The target is an endonuclease from Sutterellaceae, or possibly one domain of it: MSIYLNIELPYPNRILFPNGRAHWRARAKSAKAYRAAGFFYTSQAIGRGPKPKIPEEGKVGVRLTFYPPDHRSRDEDNQLAAMKSALDGVADALGINDKKFHILEPIFKEEVVKGGKVVVTLDFLPRTSKKAA

The starting binder is a nanobody (VHH): EVQLVESGGGLVQPGGSLRLSCAASGFTFSDYDMSWVRQAPGKGLEWVSYIHEDGEFINYADSVKGRFTISRDNSKNTLYLQMNSLRAEDTASYYCARHGESPFDIDVWGQGTLVTVSS

Co-folded model of the target and the binder:
Amino acid sequence: MSIYLNIELPYPNRILFPNGRAHWRARAKSAKAYRAAGFFYTSQAIGRGPKPKIPEEGKVGVRLTFYPPDHRSRDEDNQLAAMKSALDGVADALGINDKKFHILEPIFKEEVVKGGKVVVTLDFLPRTSKKAA
Amino acid sequence: EVQLVESGGGLVQPGGSLRLSCAASGFTFSDYDMSWVRQAPGKGLEWVSYIHEDGEFINYADSVKGRFTISRDNSKNTLYLQMNSLRAEDTASYYCARHGESPFDIDVWGQGTLVTVSS
């Protein structure tokens, strides 16, 4: 039984960064595309391996690992914020509300990957119960 | 009236190719994500491919990846599916499908076009 799942997503389109001034229609279209990416890549990962067991209580841990598309310096908070729509798509594929996500400390790699990428690691270990050991 | 009308199906031998078209009308085609979905005889629906409204995101079922190519021409309100290296298991009715706000929502279906791959 798997307690975590890894999903590789494309690096978020620059238009999704909160410091941008893109036209609202263009931003909305890009957000919709990134939500679809989150949904389809997660659905495919679930279909290829053991079905994850969603905790009935507590949250699903989410660790985002960013591989930059080039050597430019980028604001870490803006990169994280740009993932909102993709995480909505991940939640859609899991059949859960995104309020069940607990965002763990993200990882920002120095390694450049052509076009960049973001690895989403989902941790299904129960996180709300602390039992006296 | 919102309509999706597929064409281009037919009989083809294994290894052959077909190009399906889907003519959209009655809505702003460029505002909607689209899919191809197929149904083999006696089987359930199988999602084949997805394309975002401006082509920014495209995805394929593993069973067709590398053989099928989805595309759209928003100026012609037309969705396409190029099917190469066809196999017997590709035999199905192929439906053009319009997505709603969510990638899992399909709110408009075409009538389908039959593809038969037979030696």
């Amino acid at each position: 039984m798997s307690i975590y799942l890894n999903i590789e997503l494309p690096y978020p389109n620059r238009i999704l960064f909160p410091n941008g001034r893109a036209h609202w229609r263009a931003r909305a279209k890009s957000a919709k595309a990134y939500r679809a990416a989150g949904f389809f890549y997660t659905s495919q990962a679930i279909g290829r391996g053991p079905k994850p067991k969603i905790p009935e209580e507590g949250k699903v841990g989410v660790r985002l690992t960013f591989y930059p598309p080039d050597h430019r310096s980028r604001d870490e908070d803006n990169q994280l914020a740009a993932m909102k729509s993709a995480l909505d798509g991940v939640a859609d594929a899991l059949g859960i509300n995104d309020k069940k996500f607990h965002i763990l400390e993200p990882i920002f790699k120095e390694e450049v990957v052509k076009g960049g990428k973001v690895v989403v690691t989902l941790d299904f270990l129960p996180r709300t119960s602390k039992k006296a050991a | 009236e919102v309509q999706l009308v597929e064409s281009g199906g037919g009989l083809v031998q294994p290894g052959g190719s077909l190009r399906l078209s889907c003519a959209a009308s009655g809505f702003t085609f460029s505002d909607y994500d689209m899919s191809w979905v197929r149904q083999a005889p006696g089987k359930g629906l199988e999602w084949v491919s997805y394309i975002h409204e401006d082509g920014e995101f495209i995805n394929y079922a593993d069973s067709v990846k590398g053989r099928f190519t989805i595309s759209r021409d928003n100026s012609k309100n037309t969705l396409y599916l190029q099917m190469n290296s066809l196999r017997a298991e590709d035999t199905a009715s192929y439906y053009c499908a319009r997505h709603g706000e969510s990638p899992f929502d399909i709110d408009v279906w075409g009538q389908g076009t039959l593809v038969t791959v037979s030696s």

Residues are numbered sequentially along each chain, not by an antibody scheme. The site on the target is mostly helical, with the basic K29, K32 and R35 at one end, the small A33, A36 and A37 in the middle, and the aromatic F39, F40 and Y41 leading on to Q44 and R48. All structures here are computed, and each outcome is a predicted change in binding rather than a measurement.

The first substitution is F57->M in CDR2, where the phenylalanine rests against target A33. The variant is a poorer predicted binder, and the starting design remains the current lead. Methionine reaches target N13 and S30 as well as A33, but a flexible chain may be a poor exchange for a rigid ring.

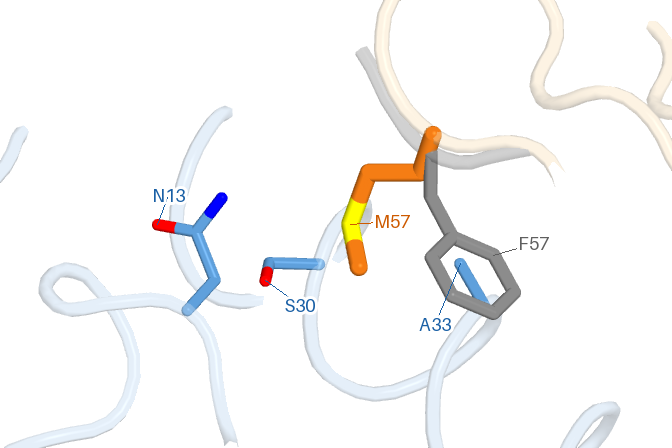
F57->M beside target N13, S30 and A33, with the old binder laid onto the new pose, the old side chain gray, the new one orange and target residues blue. Throughout, dashed lines are the polar contacts of just the one model drawn; the text follows the consensus of the predictions, so the two can differ.

In CDR3, F104->A removes a ring that touches target F39 and D92. This is predicted to strengthen binding, and the variant becomes the current lead. Alanine still meets F39 but no longer reaches D92. The ring may have crowded that carboxylate, which is better served by water or a polar partner.

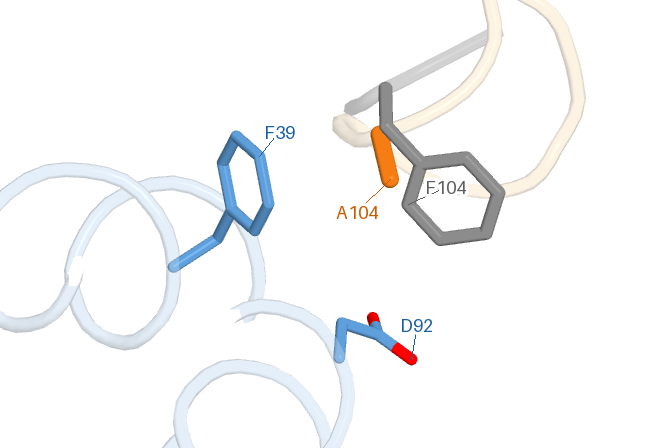
F104->A with target F39 and D92.

The next variant combines F57->W and N59->R in CDR2. In the current lead, F57 lies against target A36, A37 and Y41, while N59 touches target Y41 and hydrogen bonds to Q44. The pair is computed to be strongly unfavorable. The model cannot place this binder reliably, so there are no contacts to interpret, and neither substitution can be blamed alone.

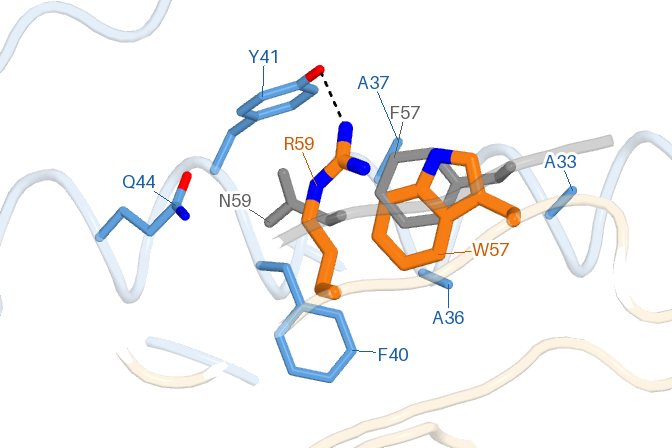
F57->W and N59->R with target A36, A37, F40, Y41 and Q44.

Y50->F removes the hydroxyl from a CDR2 ring that sits on target A36 and F40. The variant is expected to be a stronger binder and is carried forward. The ring keeps both partners, and binder N59 now touches target F40, although binder K65 comes near the like-charged target R48. A nonpolar patch probably suits phenylalanine because burying a hydroxyl costs its bonds to water.

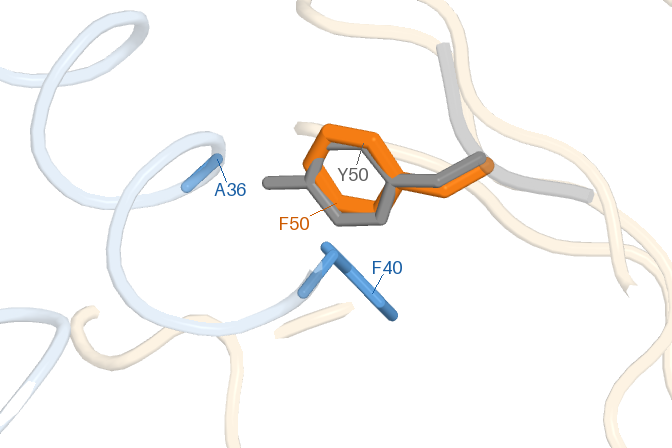
Y50->F with target A36 and F40.

E53->L and P103->F are made together. E53, in CDR2, forms a salt bridge with target K32, and P103, in CDR3, contacts target R35, A36 and F39. The combination is predicted to weaken binding. L53 gives up the salt bridge and leans on target K29, while F103 extends to target K32 and F40. Elsewhere, binder D31 loses its backbone hydrogen bond to target K32, and binder S102 its hydrogen bond to target D92. These polar losses may outweigh the added packing.

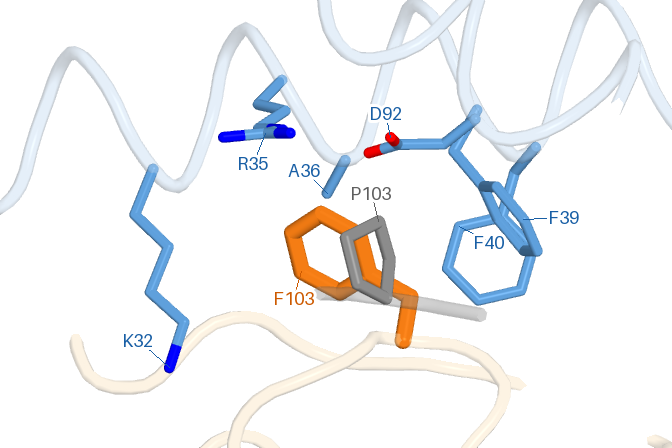
P103->F, in the variant that also carries E53->L, with target K32, R35, A36, F39, F40 and D92.

P103->F is then made alone, replacing the same proline against target R35, A36 and F39. It is computed to be unfavorable, so E53->L is not needed for a loss. The ring again covers more of the helix, and binder D33 gains a salt bridge to target K32. However, the same hydrogen bonds disappear and binder A104 leaves target F39, suggesting that the ring fits this lead only at its neighbors' expense.

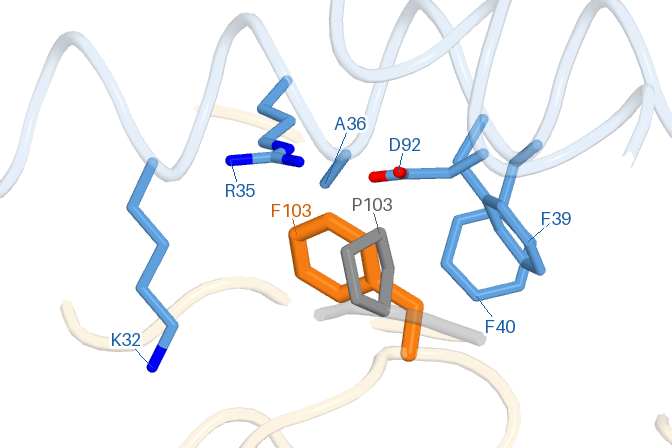
P103->F alone, with target K32, R35, A36, F39, F40 and D92.

In CDR1, Y32->R replaces a tyrosine that only grazes target K32. Predicted binding is about the same, and the current lead stands. Arginine makes equally little contact, which is probably why its positive charge is tolerated near a lysine.

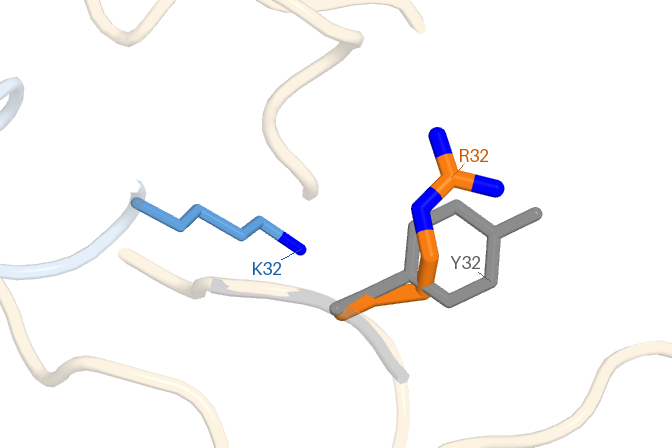
Binder Y32->R with target K32.

D31->W in CDR1 is paired with F57->Q. D31 makes the backbone hydrogen bond to target K32, and F57 now covers target A36, A37, F40 and Y41. By the model, the variant is far less likely to bind. W31 finds no stable partner, Q57 touches only target A33, and the binder shifts, breaking the hydrogen bonds from its N59 and Y60 to target Q44. Loss of the F57 ring is a plausible cause, though this variant cannot separate the substitutions.

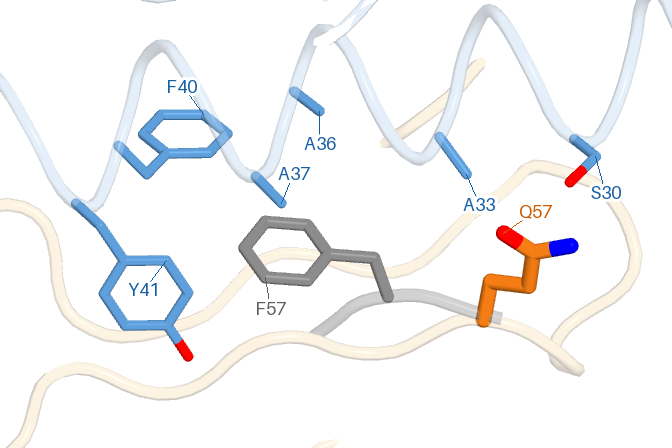
F57->Q with target S30, A33, A36, A37, F40 and Y41.

F57->I puts a branched aliphatic side chain in place of the ring on target A36, A37, F40 and Y41. It is predicted to weaken binding greatly. Isoleucine reaches only target A33, the binder moves, and its E53 loses the salt bridge to target K32. Hydrophobicity alone seems insufficient here: alanines leave a shallow surface on a helix, which a flat ring can cover while meeting the aromatic residues alongside.

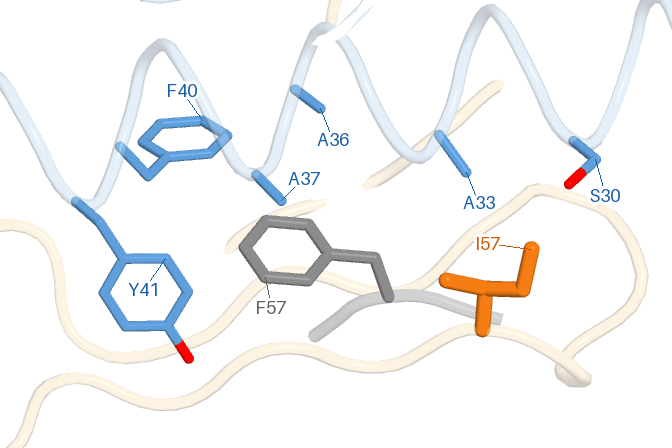
F57->I with target S30, A33, A36, A37, F40 and Y41.

S102->K changes the CDR3 serine that hydrogen bonds to target D92. The variant is expected to be a much weaker binder. The lysine ends up close to target R35 instead of pairing with D92, and the binder settles into a different position. Repulsion between the positive charges is the likely reason.

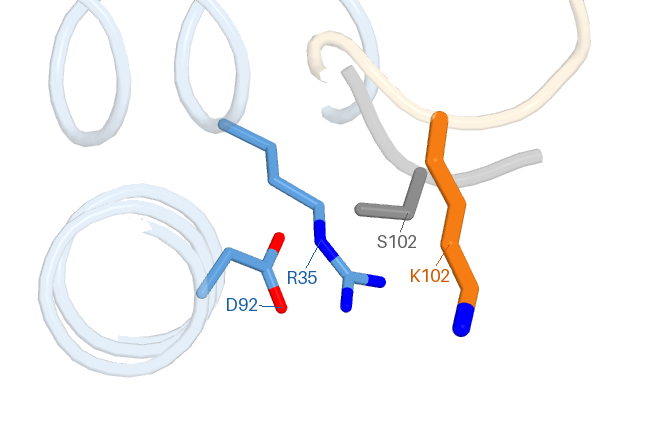
S102->K with target R35 and D92.

S102->G removes that side chain altogether, and with it the hydroxyl available to target D92. Computed binding is essentially unchanged, and serine is retained. Glycine makes only a glancing contact with target R35, while binder H52 gains one with target K29. The hydrogen bond thus appears dispensable, which suggests that lysine's penalty comes from its charge or bulk.

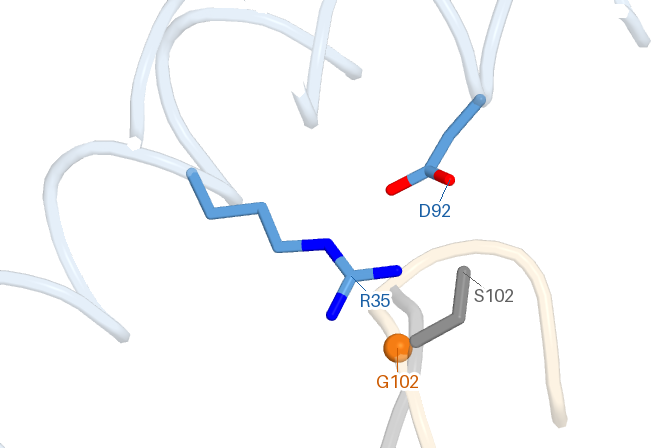
S102->G with target R35 and D92.

E56->N neutralizes a CDR2 residue that has no persistent contact with the target. The substitution is computed to be neutral and is not kept. Asparagine just brushes target A33, so the position seems to contribute little in this lead.

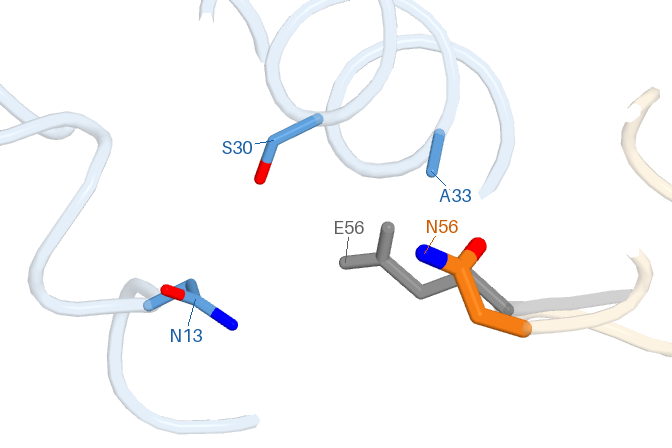
E56->N with target N13, S30 and A33.

D33->Q replaces a CDR1 aspartate that is only marginally in contact with target K32. The variant is a far poorer predicted binder. Glutamine lies against K32, but the binder is displaced and its F57 leaves target A36 and A37. A short, acidic side chain may help orient the binder at the basic end of the site, even with little direct contact.

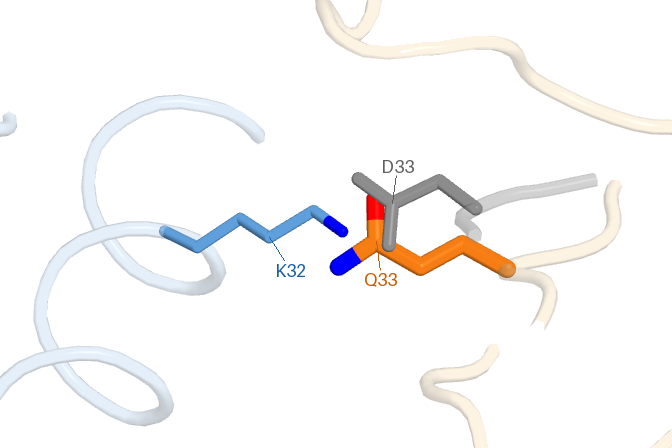
Binder D33->Q with target K32.

F57->L places leucine where the ring meets target A36, A37, F40 and Y41. This is computed to be highly unfavorable. Leucine holds no lasting contact with the target, and as the pose changes, binder H52 comes away from target K32. As with isoleucine, an aliphatic chain appears unable to seat CDR2 as phenylalanine does.

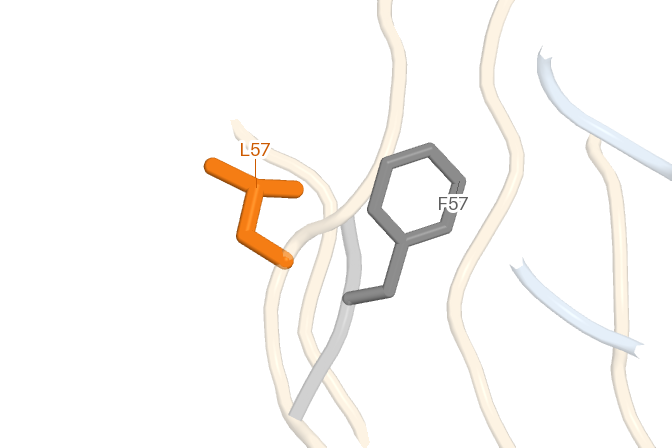
F57->L, with the old binder laid onto the new pose and no target residue near enough to be drawn.

G55->A is next combined with P103->F. G55, in CDR2, has no regular partner on the target, and P103 contacts target R35, A36 and F39. The pair is predicted to strengthen binding, and both substitutions enter the current lead. A55 also stays off the target, while F103 spans target K32, R35, A36, F39 and F40. As with P103->F alone, binder D33 gains its salt bridge and binder D31 and S102 lose their hydrogen bonds. This time, binder E53 also presses against target K32, and binder E56 hydrogen bonds to target N13.

Because P103->F alone is computed to be unfavorable in the same background, G55->A makes the difference. Its own contacts do not explain why, though alanine may restrict the CDR2 backbone in a way that positions its neighbors. Whether it would help without F103 is untested.

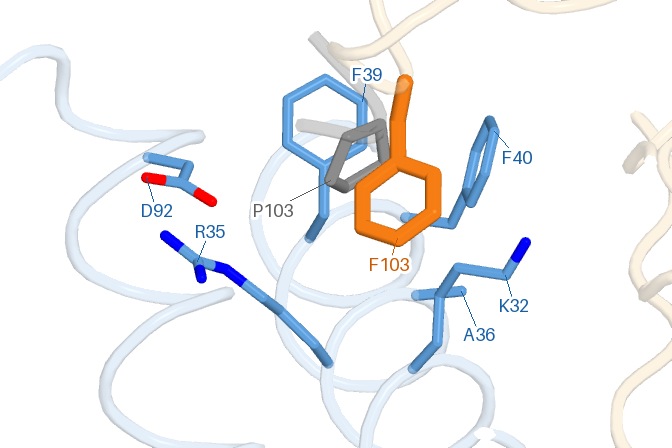
P103->F, in the variant that also carries G55->A, with target K32, R35, A36, F39, F40 and D92.

F57->M is repeated in this new background, where the ring touches target A33, A36, A37, F40 and Y41. By the model, the variant is much less likely to bind. Methionine keeps only A33, and binder H52 and E53 lose their packing against target K32. New contacts between binder D62 and target Q44 evidently do not compensate. The penalty may be larger than in the starting design because the ring now has more to lose.

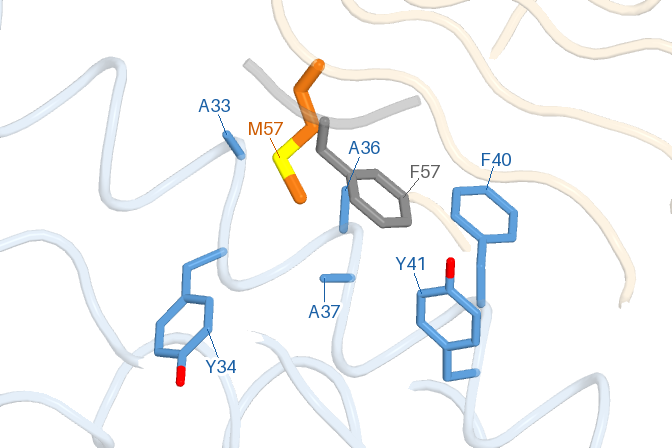
F57->M with target A33, Y34, A36, A37, F40 and Y41.

F50->L replaces the CDR2 ring that rests on target A36 and F40. The variant is expected to be a far weaker binder. Leucine retains F40 but not A36, and the binder slides, losing the hydrogen bond from its H52 and the salt bridge from its E53 to target K29. Both tyrosine and phenylalanine reach A36 and F40 together, so a ring is probably needed to span them.

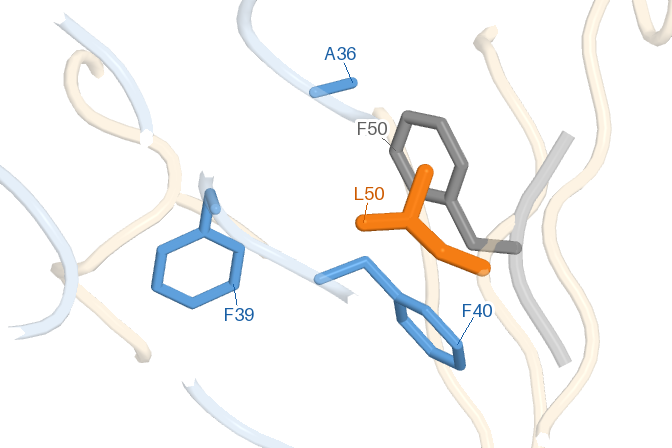
F50->L with target A36, F39 and F40.

The best design overall carries Y50->F, G55->A, P103->F and F104->A. It is a far better predicted binder than the start, and its interface is modelled with confidence. Its sequence is: EVQLVESGGGLVQPGGSLRLSCAASGFTFSDYDMSWVRQAPGKGLEWVSFIHEDAEFINYADSVKGRFTISRDNSKNTLYLQMNSLRAEDTASYYCARHGESFADIDVWGQGTLVTVSS

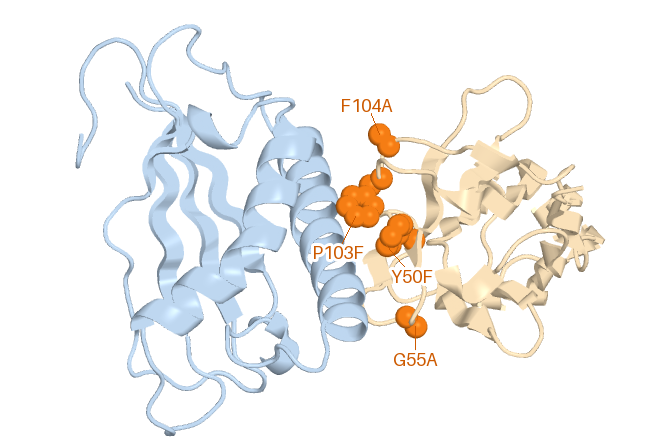
The final complex, with the target pale blue, the binder pale orange and the side chains that differ from the start as orange spheres.

Against this target, the predictions favor a binder that lays aromatic rings over the alanine-rich helical face and target F40. Binder positions 50 and 57 carry this core, and phenylalanine is the best residue tried at each. In CDR3, alanine is preferred to phenylalanine at 104, while phenylalanine at 103 is favored only in the company of A55.

Around the core, the favored design matches the target's polar groups. Binder D33 and E53 pair with target K32, binder H52 and E53 hold target K29, and binder E56 hydrogen bonds to target N13 and S30. At the other end, binder N59 and Y60 bond to target Q44, and binder D62 pairs with target R48. Most of these contacts are not tested singly. The predictions argue against aliphatic replacements at binder positions 50 and 57, glutamine in place of the short acid at 33, and a positive charge at 102, next to target R35.